# Editing a nanobody against a rhodanese-related sulfurtransferase

A tryptophan sits in a loop, near strands bearing both greasy and charged side chains, in our target: a rhodanese-related sulfurtransferase from Eubacteriales, or possibly one domain of it.

Target: MDQIEWLEKWYQKTCNGHREHFYGIEIGTLDNPGWYINIDLRETQYESLKMDEIKKEGDCDWMRCVISDGIFKGVGDCLKLKEIIQVFKPANKKSIGN

Starting nanobody: EVQLLESGGGLVQAGDSLRLSCAASGRTSIFNINGWFRQAPGKEREFVAAILVLAEFTYYADSVKGRFTISRDNAKNTVYLQMNSLKPEDTAIYYCAAASSWRSLKGLKPDEVDYWGQGTQVTVSS

This is the structural model for those sequences.
């Protein structure tokens, strides 16, 4: 399953009839240039998710991902959109609900 | 809800330095960009500097390049503006800004700002 499809299904799974009216996923471009992704985890089964900060520091190969205040935040260079989602995906492995 | 609180303004002489601080409180993780704007009497609010929070990349207006430095202390949720070699033309109210998106290659526009601080006066006498 590609990363966009995975994120689509993650979003669908976390909708509960209420939270999706207040919280969501935001993806956009940065004037660096690059990408940002914010994934709000509040009122999902992943609300308390933790991760170690991921940081790549290069002129043309940079990315940073954290979870802060119940939000997964990723930024990266122009070729990092997919990789940011790849970072978020493993952080969810142990939150398999039944 | 986010609140931005500036401090560090004042009256100084040309050639002096000042350091402005902007402490953020509330749900600050929803913003990717912090910045500073300024407004002189009778003029429109203009971009001064911005910093990309997670990557610490910085951008400056041409009029302040080489004299001003924006920085951020992530642990304190505080953005700073170090202003060196101040000129009378730098006299203005300085506003802290926070935004989630950024489209301009030459700076953040006022209509892209999601939250403003109250402003702090900087006056530079000759």
């Amino acid at each position: 399953m590609d990363q966009i499809e995975w994120l689509e299904k993650w979003y669908q799974k976390t909708c509960n009839g209420h939270r999706e009216h207040f919280y969501g996923i935001e993806i956009g471009t940065l004037d660096n240039p690059g990408w940002y992704i914010n994934i709000d985890l509040r009122e999902t089964q992943y609300e308390s998710l933790k991760m170690d900060e991921i940081k790549k520091e290069g002129d043309c190969d940079w990315m940073r991902c954290v979870i802060s205040d119940g939000i997964f935040k990723g930024v990266g260079d122009c070729l990092k959109l997919k990789e940011i989602i790849q970072v978020f995906k493993p952080a969810n492995k142990k939150s398999i609900g039944n | 809800e986010v609140q931005l609180l500036e401090s560090g303004g004042g009256l100084v002489q040309a050639g002096d330095s000042l350091r402005l601080s902007c402490a953020a409180s509330g749900r600050t993780s929803i913003f990717n960009i912090n910045g500073w704007f300024r407004q002189a009497p009778g003029k429109e609010r203009e971009f001064v500097a911005a910093i990309l929070v997670l990557a610490e990349f910085t951008y400056y207006a041409d009029s302040v390049k080489g004299r001003f430095t924006i920085s951020r202390d992530n642990a304190k949720n505080t953005v700073y503006l170090q202003m060196n070699s101040l000129k009378p033309e730098d006299t203005a109210i300085y506003y802290c800004a926070a935004a989630s998106s950024w489209r301009s290659l030459k700076g953040l526009k006022p209509d892209e700002v999601d939250y403003w601080g109250q402003g702090t006066q900087v006056t530079v006498s000759s």

All structures and changes in binding here are computed, and none is confirmed by measurement. Numbering is sequential along each chain, rather than by an antibody scheme. Edits always refer to the binder, whose binding loops are CDR1, CDR2 and CDR3.

## Candidate 1

N32D in CDR1, F57Y in CDR2 and L105V in CDR3 go into the starting design, which has no reliable pose from which to read contacts. The edited binder is predicted to underperform it. The pose stays uncertain, leaving no structural explanation.

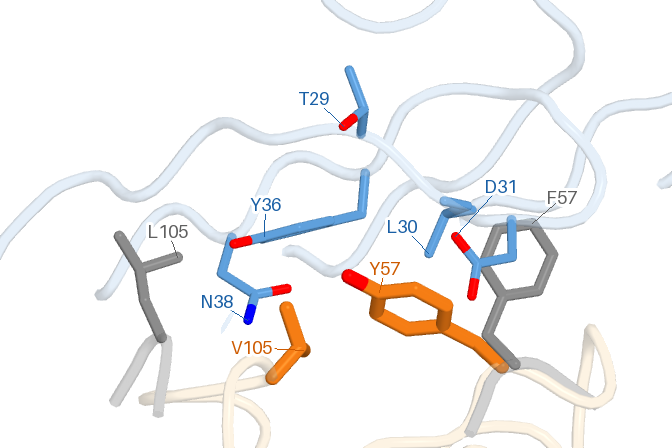
F57Y and L105V near target L30, D31 and Y36, with the old binder laid onto the new pose, old side chains gray, new ones orange and target residues blue. These views use one predicted model apiece and draw its polar contacts as dashes; a bond that most other predictions lack is treated as absent in the text.

## Candidate 2

R27L and S29D remove a positive charge from the starting CDR1 and add a negative one. They are expected to weaken the complex. Again, no dependable placement emerges.

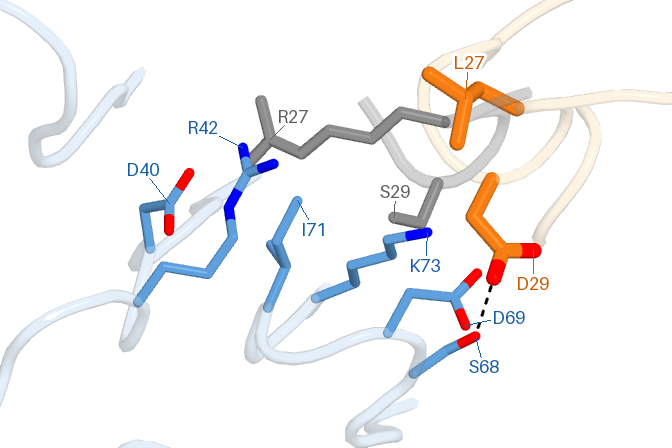
R27L and S29D near target R42, D69 and K73.

## Candidate 3

S29W adds bulk to CDR1, while W102Y and S104N alter CDR3. In this model, they leave the binder worse at binding. Its position remains unresolved, so the starting design stays.

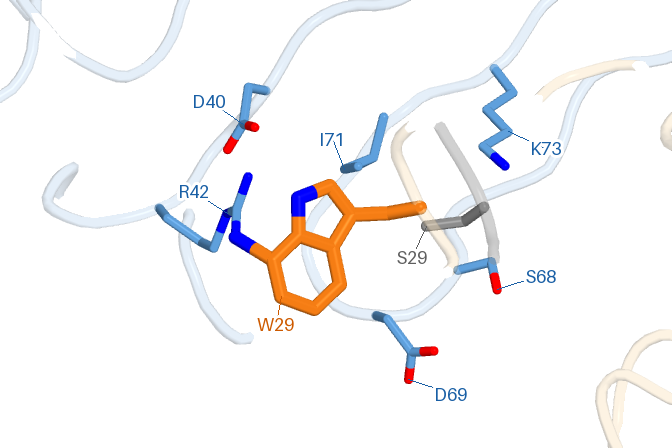
S29W near target S68, D69 and K73.

## Candidate 4

F31I replaces a CDR1 ring with a branched side chain, while S104R and K106R put arginines in CDR3. Predicted binding is greatly improved, making this the best design so far.

A credible pose appears. The backbone of I31 hydrogen-bonds to target K73. R106 rests against target D31, with hydrogen bonds involving both residues' backbones, while R104 only grazes it. Arginine's many hydrogen-bond donors may suit this acidic loop, but the three edits share the credit.

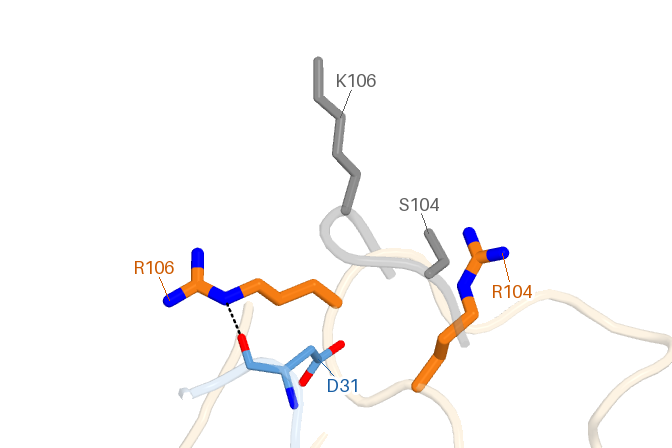
K106R and S104R near target D31, with the old binder laid onto the new pose.

## Candidate 5

S29N, L54Y and F57R replace three contact residues. S29 hydrogen-bonds to target D69 and K73. In CDR2, L54 lies against target R64, V66, K73, G74 and V75, and F57 against target N32 and W62.

The complex is predicted to form far less readily, and the pose becomes unreliable. Tyrosine may crowd the leucine's space, and arginine may replace the ring beside W62 poorly.

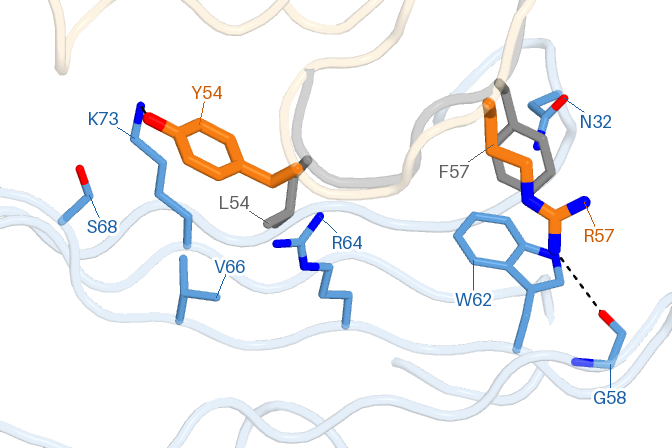
L54Y and F57R near target W62, R64 and V66.

## Candidate 6

N32D and L105N alter two hydrogen-bonding positions: binder N32 bonds to target K73, and the backbone of L105 to target D31. The modelled grip loosens.

D32 gains a salt bridge to K73 and a hydrogen bond to target N38, and binder E56 pairs with target R64. However, N105 only brushes D31, binder L52 leaves target L30, and binder W102 leaves K73 and V75. The new polar contacts apparently fail to repay these losses.

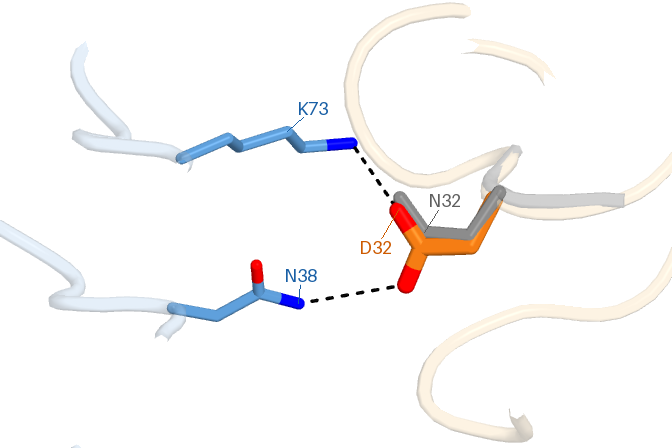
N32D near target N38 and K73.

## Candidate 7

S29I and N32Y enlarge the CDR1 residues bonded to target K73. W102Y shrinks a ring that covers target L30, Y36, N38, K73 and V75. This binder is predicted to fall far short of the best design so far. No trustworthy pose remains, perhaps because CDR1 cannot accommodate the bulk.

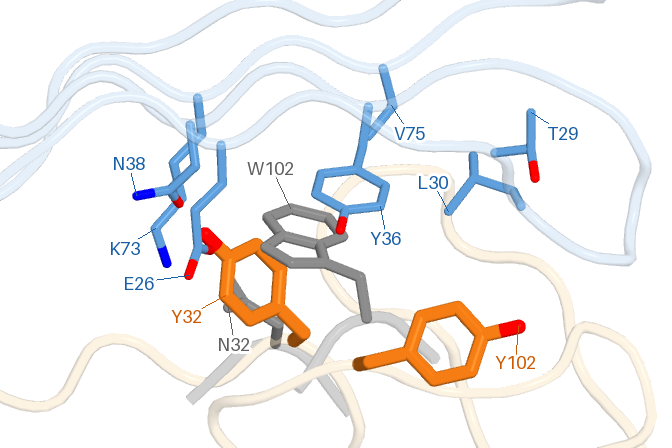
W102Y and N32Y near target L30, Y36 and K73, with the variant laid onto the earlier pose.

## Candidate 8

S29K puts a long, positive side chain where serine meets target D69, and R106N shortens the arginine against target D31. The pair is expected to weaken the complex sharply. The pose is lost, so an acidic neighbor does not guarantee that lysine fits, though losing R106 could also be responsible.

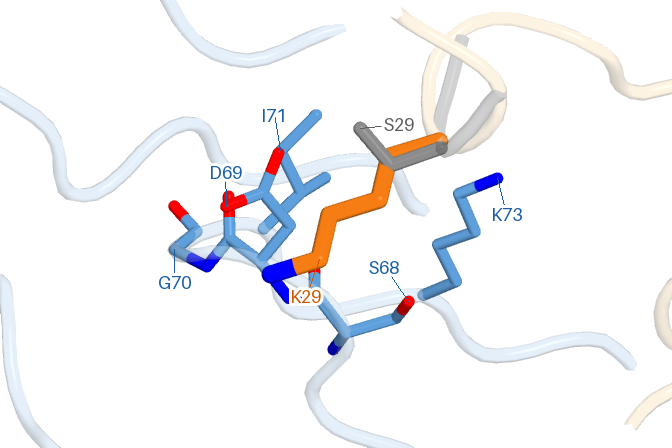
S29K near target S68, D69 and K73, with the variant laid onto the earlier pose.

## Candidate 9

I31K and A55E add charges. I31 bonds through its backbone to target K73, while A55 skims target W62, R64 and V75. In this model, the binder becomes much worse at binding and has no clear placement. Lysine may be repelled by K73, or glutamate may fit poorly beside the hydrophobic residues.

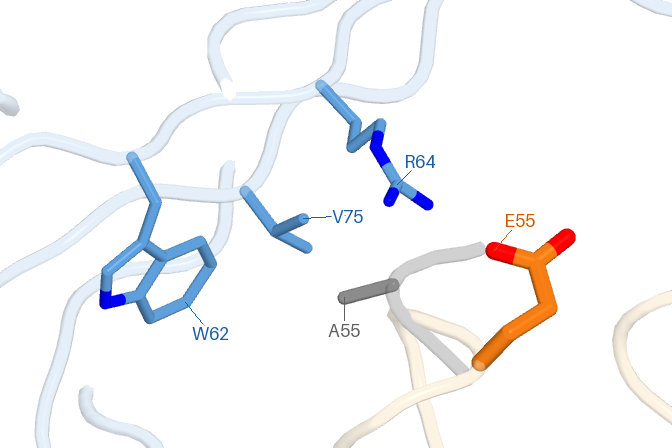
A55E near target W62, R64 and V75, with the variant laid onto the earlier pose.

## Candidate 10

S29I, N32K and L105M change residues that hydrogen-bond to target D69, K73 and D31. Predicted binding is severely impaired, with no convincing pose. Lysine cannot accept a hydrogen bond from K73 as asparagine can, and brings a like charge, which is one plausible cause.

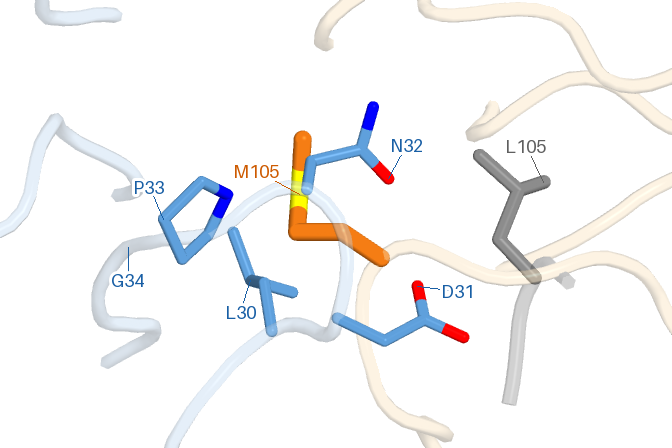
L105M near target L30, D31 and N32, with the variant laid onto the earlier pose.

## Candidate 11

S29A removes the hydroxyl beside target D69, and W102P replaces the broad ring spanning target L30 to V75 with a compact one. The complex is predicted to form more readily, and this becomes the best design so far.

A29 gives up D69, settles against target S68 and keeps its backbone bond to K73. P102 retains only target L30 and Y36, but the backbones of binder R103 and G107 gain hydrogen bonds to target D31. Proline may shape CDR3 for these bonds, although neither edit is tested alone.

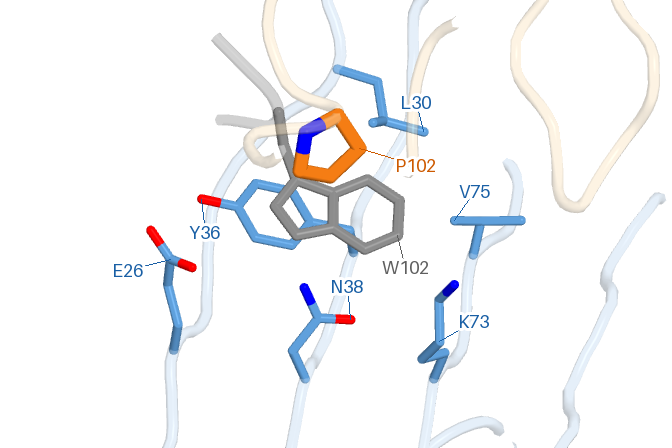
W102P near target L30, Y36 and V75.

## Candidate 12

L54V shortens the leucine against target V66 and V75, A55W enlarges the alanine now against target W62, and P102R replaces the proline on target L30 and Y36. The modelled grip loosens drastically, and the pose is no longer credible. Lost packing, crowding and a more flexible CDR3 could each contribute.

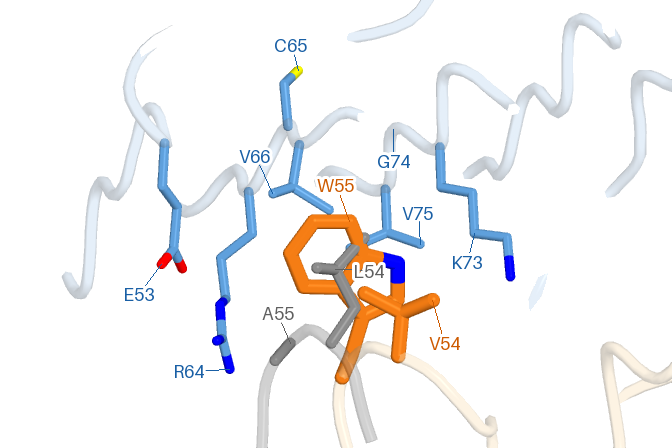
A55W and L54V near target R64, V66 and V75.

## Candidate 13

L54M alters the residue on the target's V66 and V75 patch. R104L and G107N change a light contact and a backbone bond with target D31. This binder is predicted to perform about like the best design so far, and is not carried forward.

M54 keeps the leucine's contacts except target G74, L104 rests on D31, and N107 preserves the backbone bond. Flexible methionine seems a fair substitute, and position 104 appears not to need a positive charge.

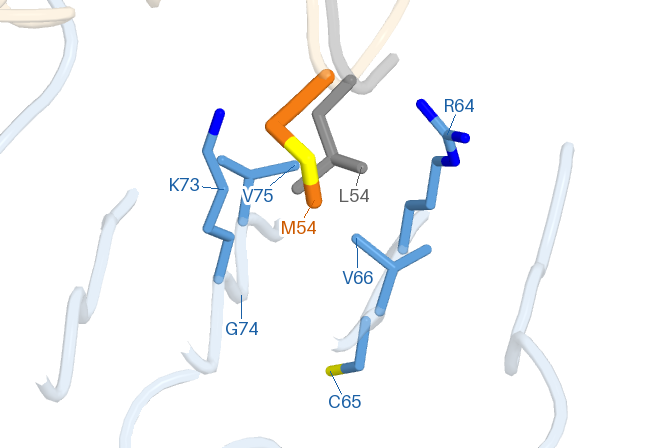
L54M near target R64, V66 and V75.

## Candidate 14

V53L in CDR2 joins S101T and E112D in CDR3. V53 and E112 make no lasting target contact, and S101 just reaches target Y36. These edits are expected to strengthen the complex, giving a new best design so far.

The replacements touch no more than before, so contacts do not explain the gain. A subtle change in loop shape is possible.

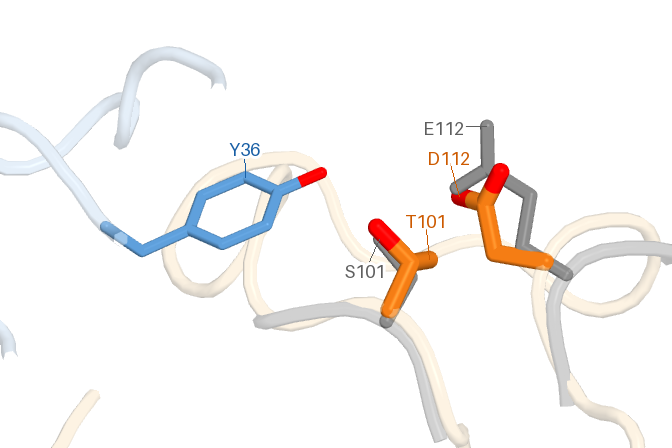
S101T and E112D near target Y36.

## Candidate 15

R104D reverses a charge at the edge of target D31, and L105R replaces a leucine whose backbone bonds to it. In this model, the binder is left much worse at binding.

D104 packs against target L30 and D31 and bonds to the latter's backbone, while R105 only grazes target T29 and D31. Binder R103 and G107 lose their bonds to D31, and R106 its packing. Placing acid beside acid may disturb the loop, outweighing gains elsewhere, such as a salt bridge from binder E56 to target R64.

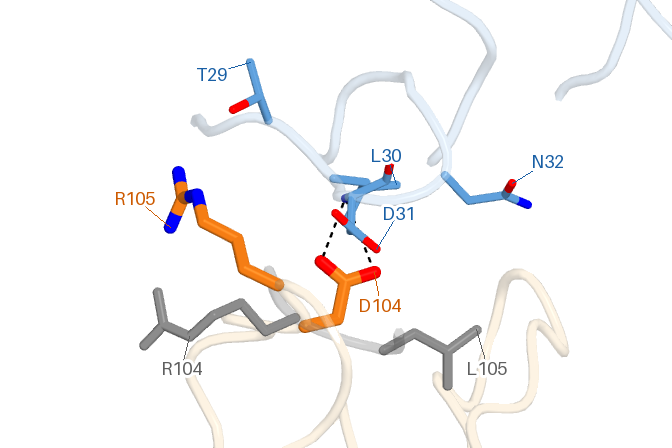
R104D and L105R near target T29, L30 and D31.

## Candidate 16

I31Q makes a polar residue of the isoleucine whose backbone bonds to target K73. L54I moves the branch point of the leucine on target V66 and V75. Predicted binding is strongly impaired.

I54 keeps the packing and bonds through its backbone to target R64. Q31, however, scarcely meets K73, and binder A29 loses both S68 and K73 on the target. This suggests a displaced CDR1, though L54I cannot be cleared.

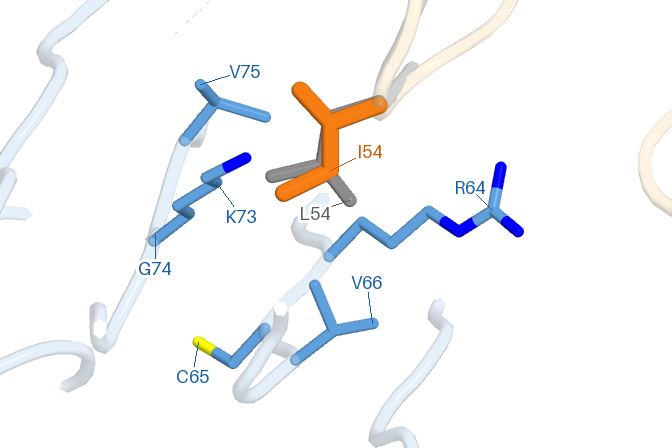
L54I near target R64, V66 and V75.

## The resulting design

Candidate 14 is the overall best, with a confident pose and far better predicted binding than the start. It carries S29A, F31I, V53L, S101T, W102P, S104R, K106R and E112D.

Final sequence: EVQLLESGGGLVQAGDSLRLSCAASGRTAIININGWFRQAPGKEREFVAAILLLAEFTYYADSVKGRFTISRDNAKNTVYLQMNSLKPEDTAIYYCAAASTPRRLRGLKPDDVDYWGQGTQVTVSS

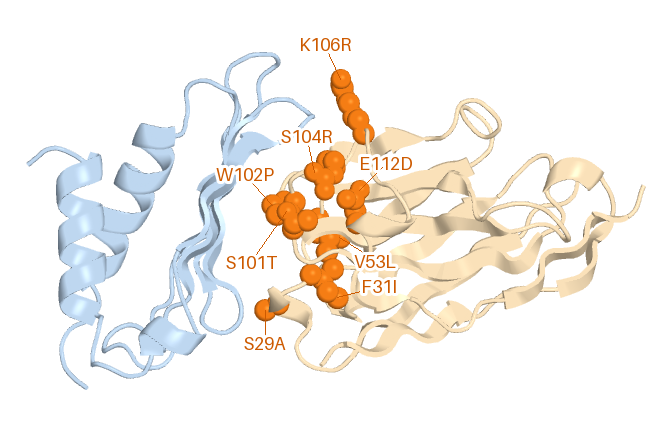
The final complex, with the target pale blue, the binder pale orange and side chains that differ from the start as orange spheres.

## What this target wants

The predictions favor a CDR1 that hydrogen-bonds to target K73 through the backbones of a small A29 and a hydrophobic I31, and through neutral N32. In CDR2, they favor leucine or perhaps methionine at 54 on the target's V66 and V75 patch, L52 on target L30, and aromatic F57 against target W62. In CDR3, they favor compact P102 on target L30 and Y36, with the backbones of R103, L105, R106 and G107 gathered around target D31.

Since every candidate combines edits, the warnings are tentative. The predictions disfavor enlarging binder positions 29 or 55, charging 31 or 32, placing an acid at 104 and replacing L105. They also disfavor new salt bridges that come at the cost of the backbone bonds to target D31.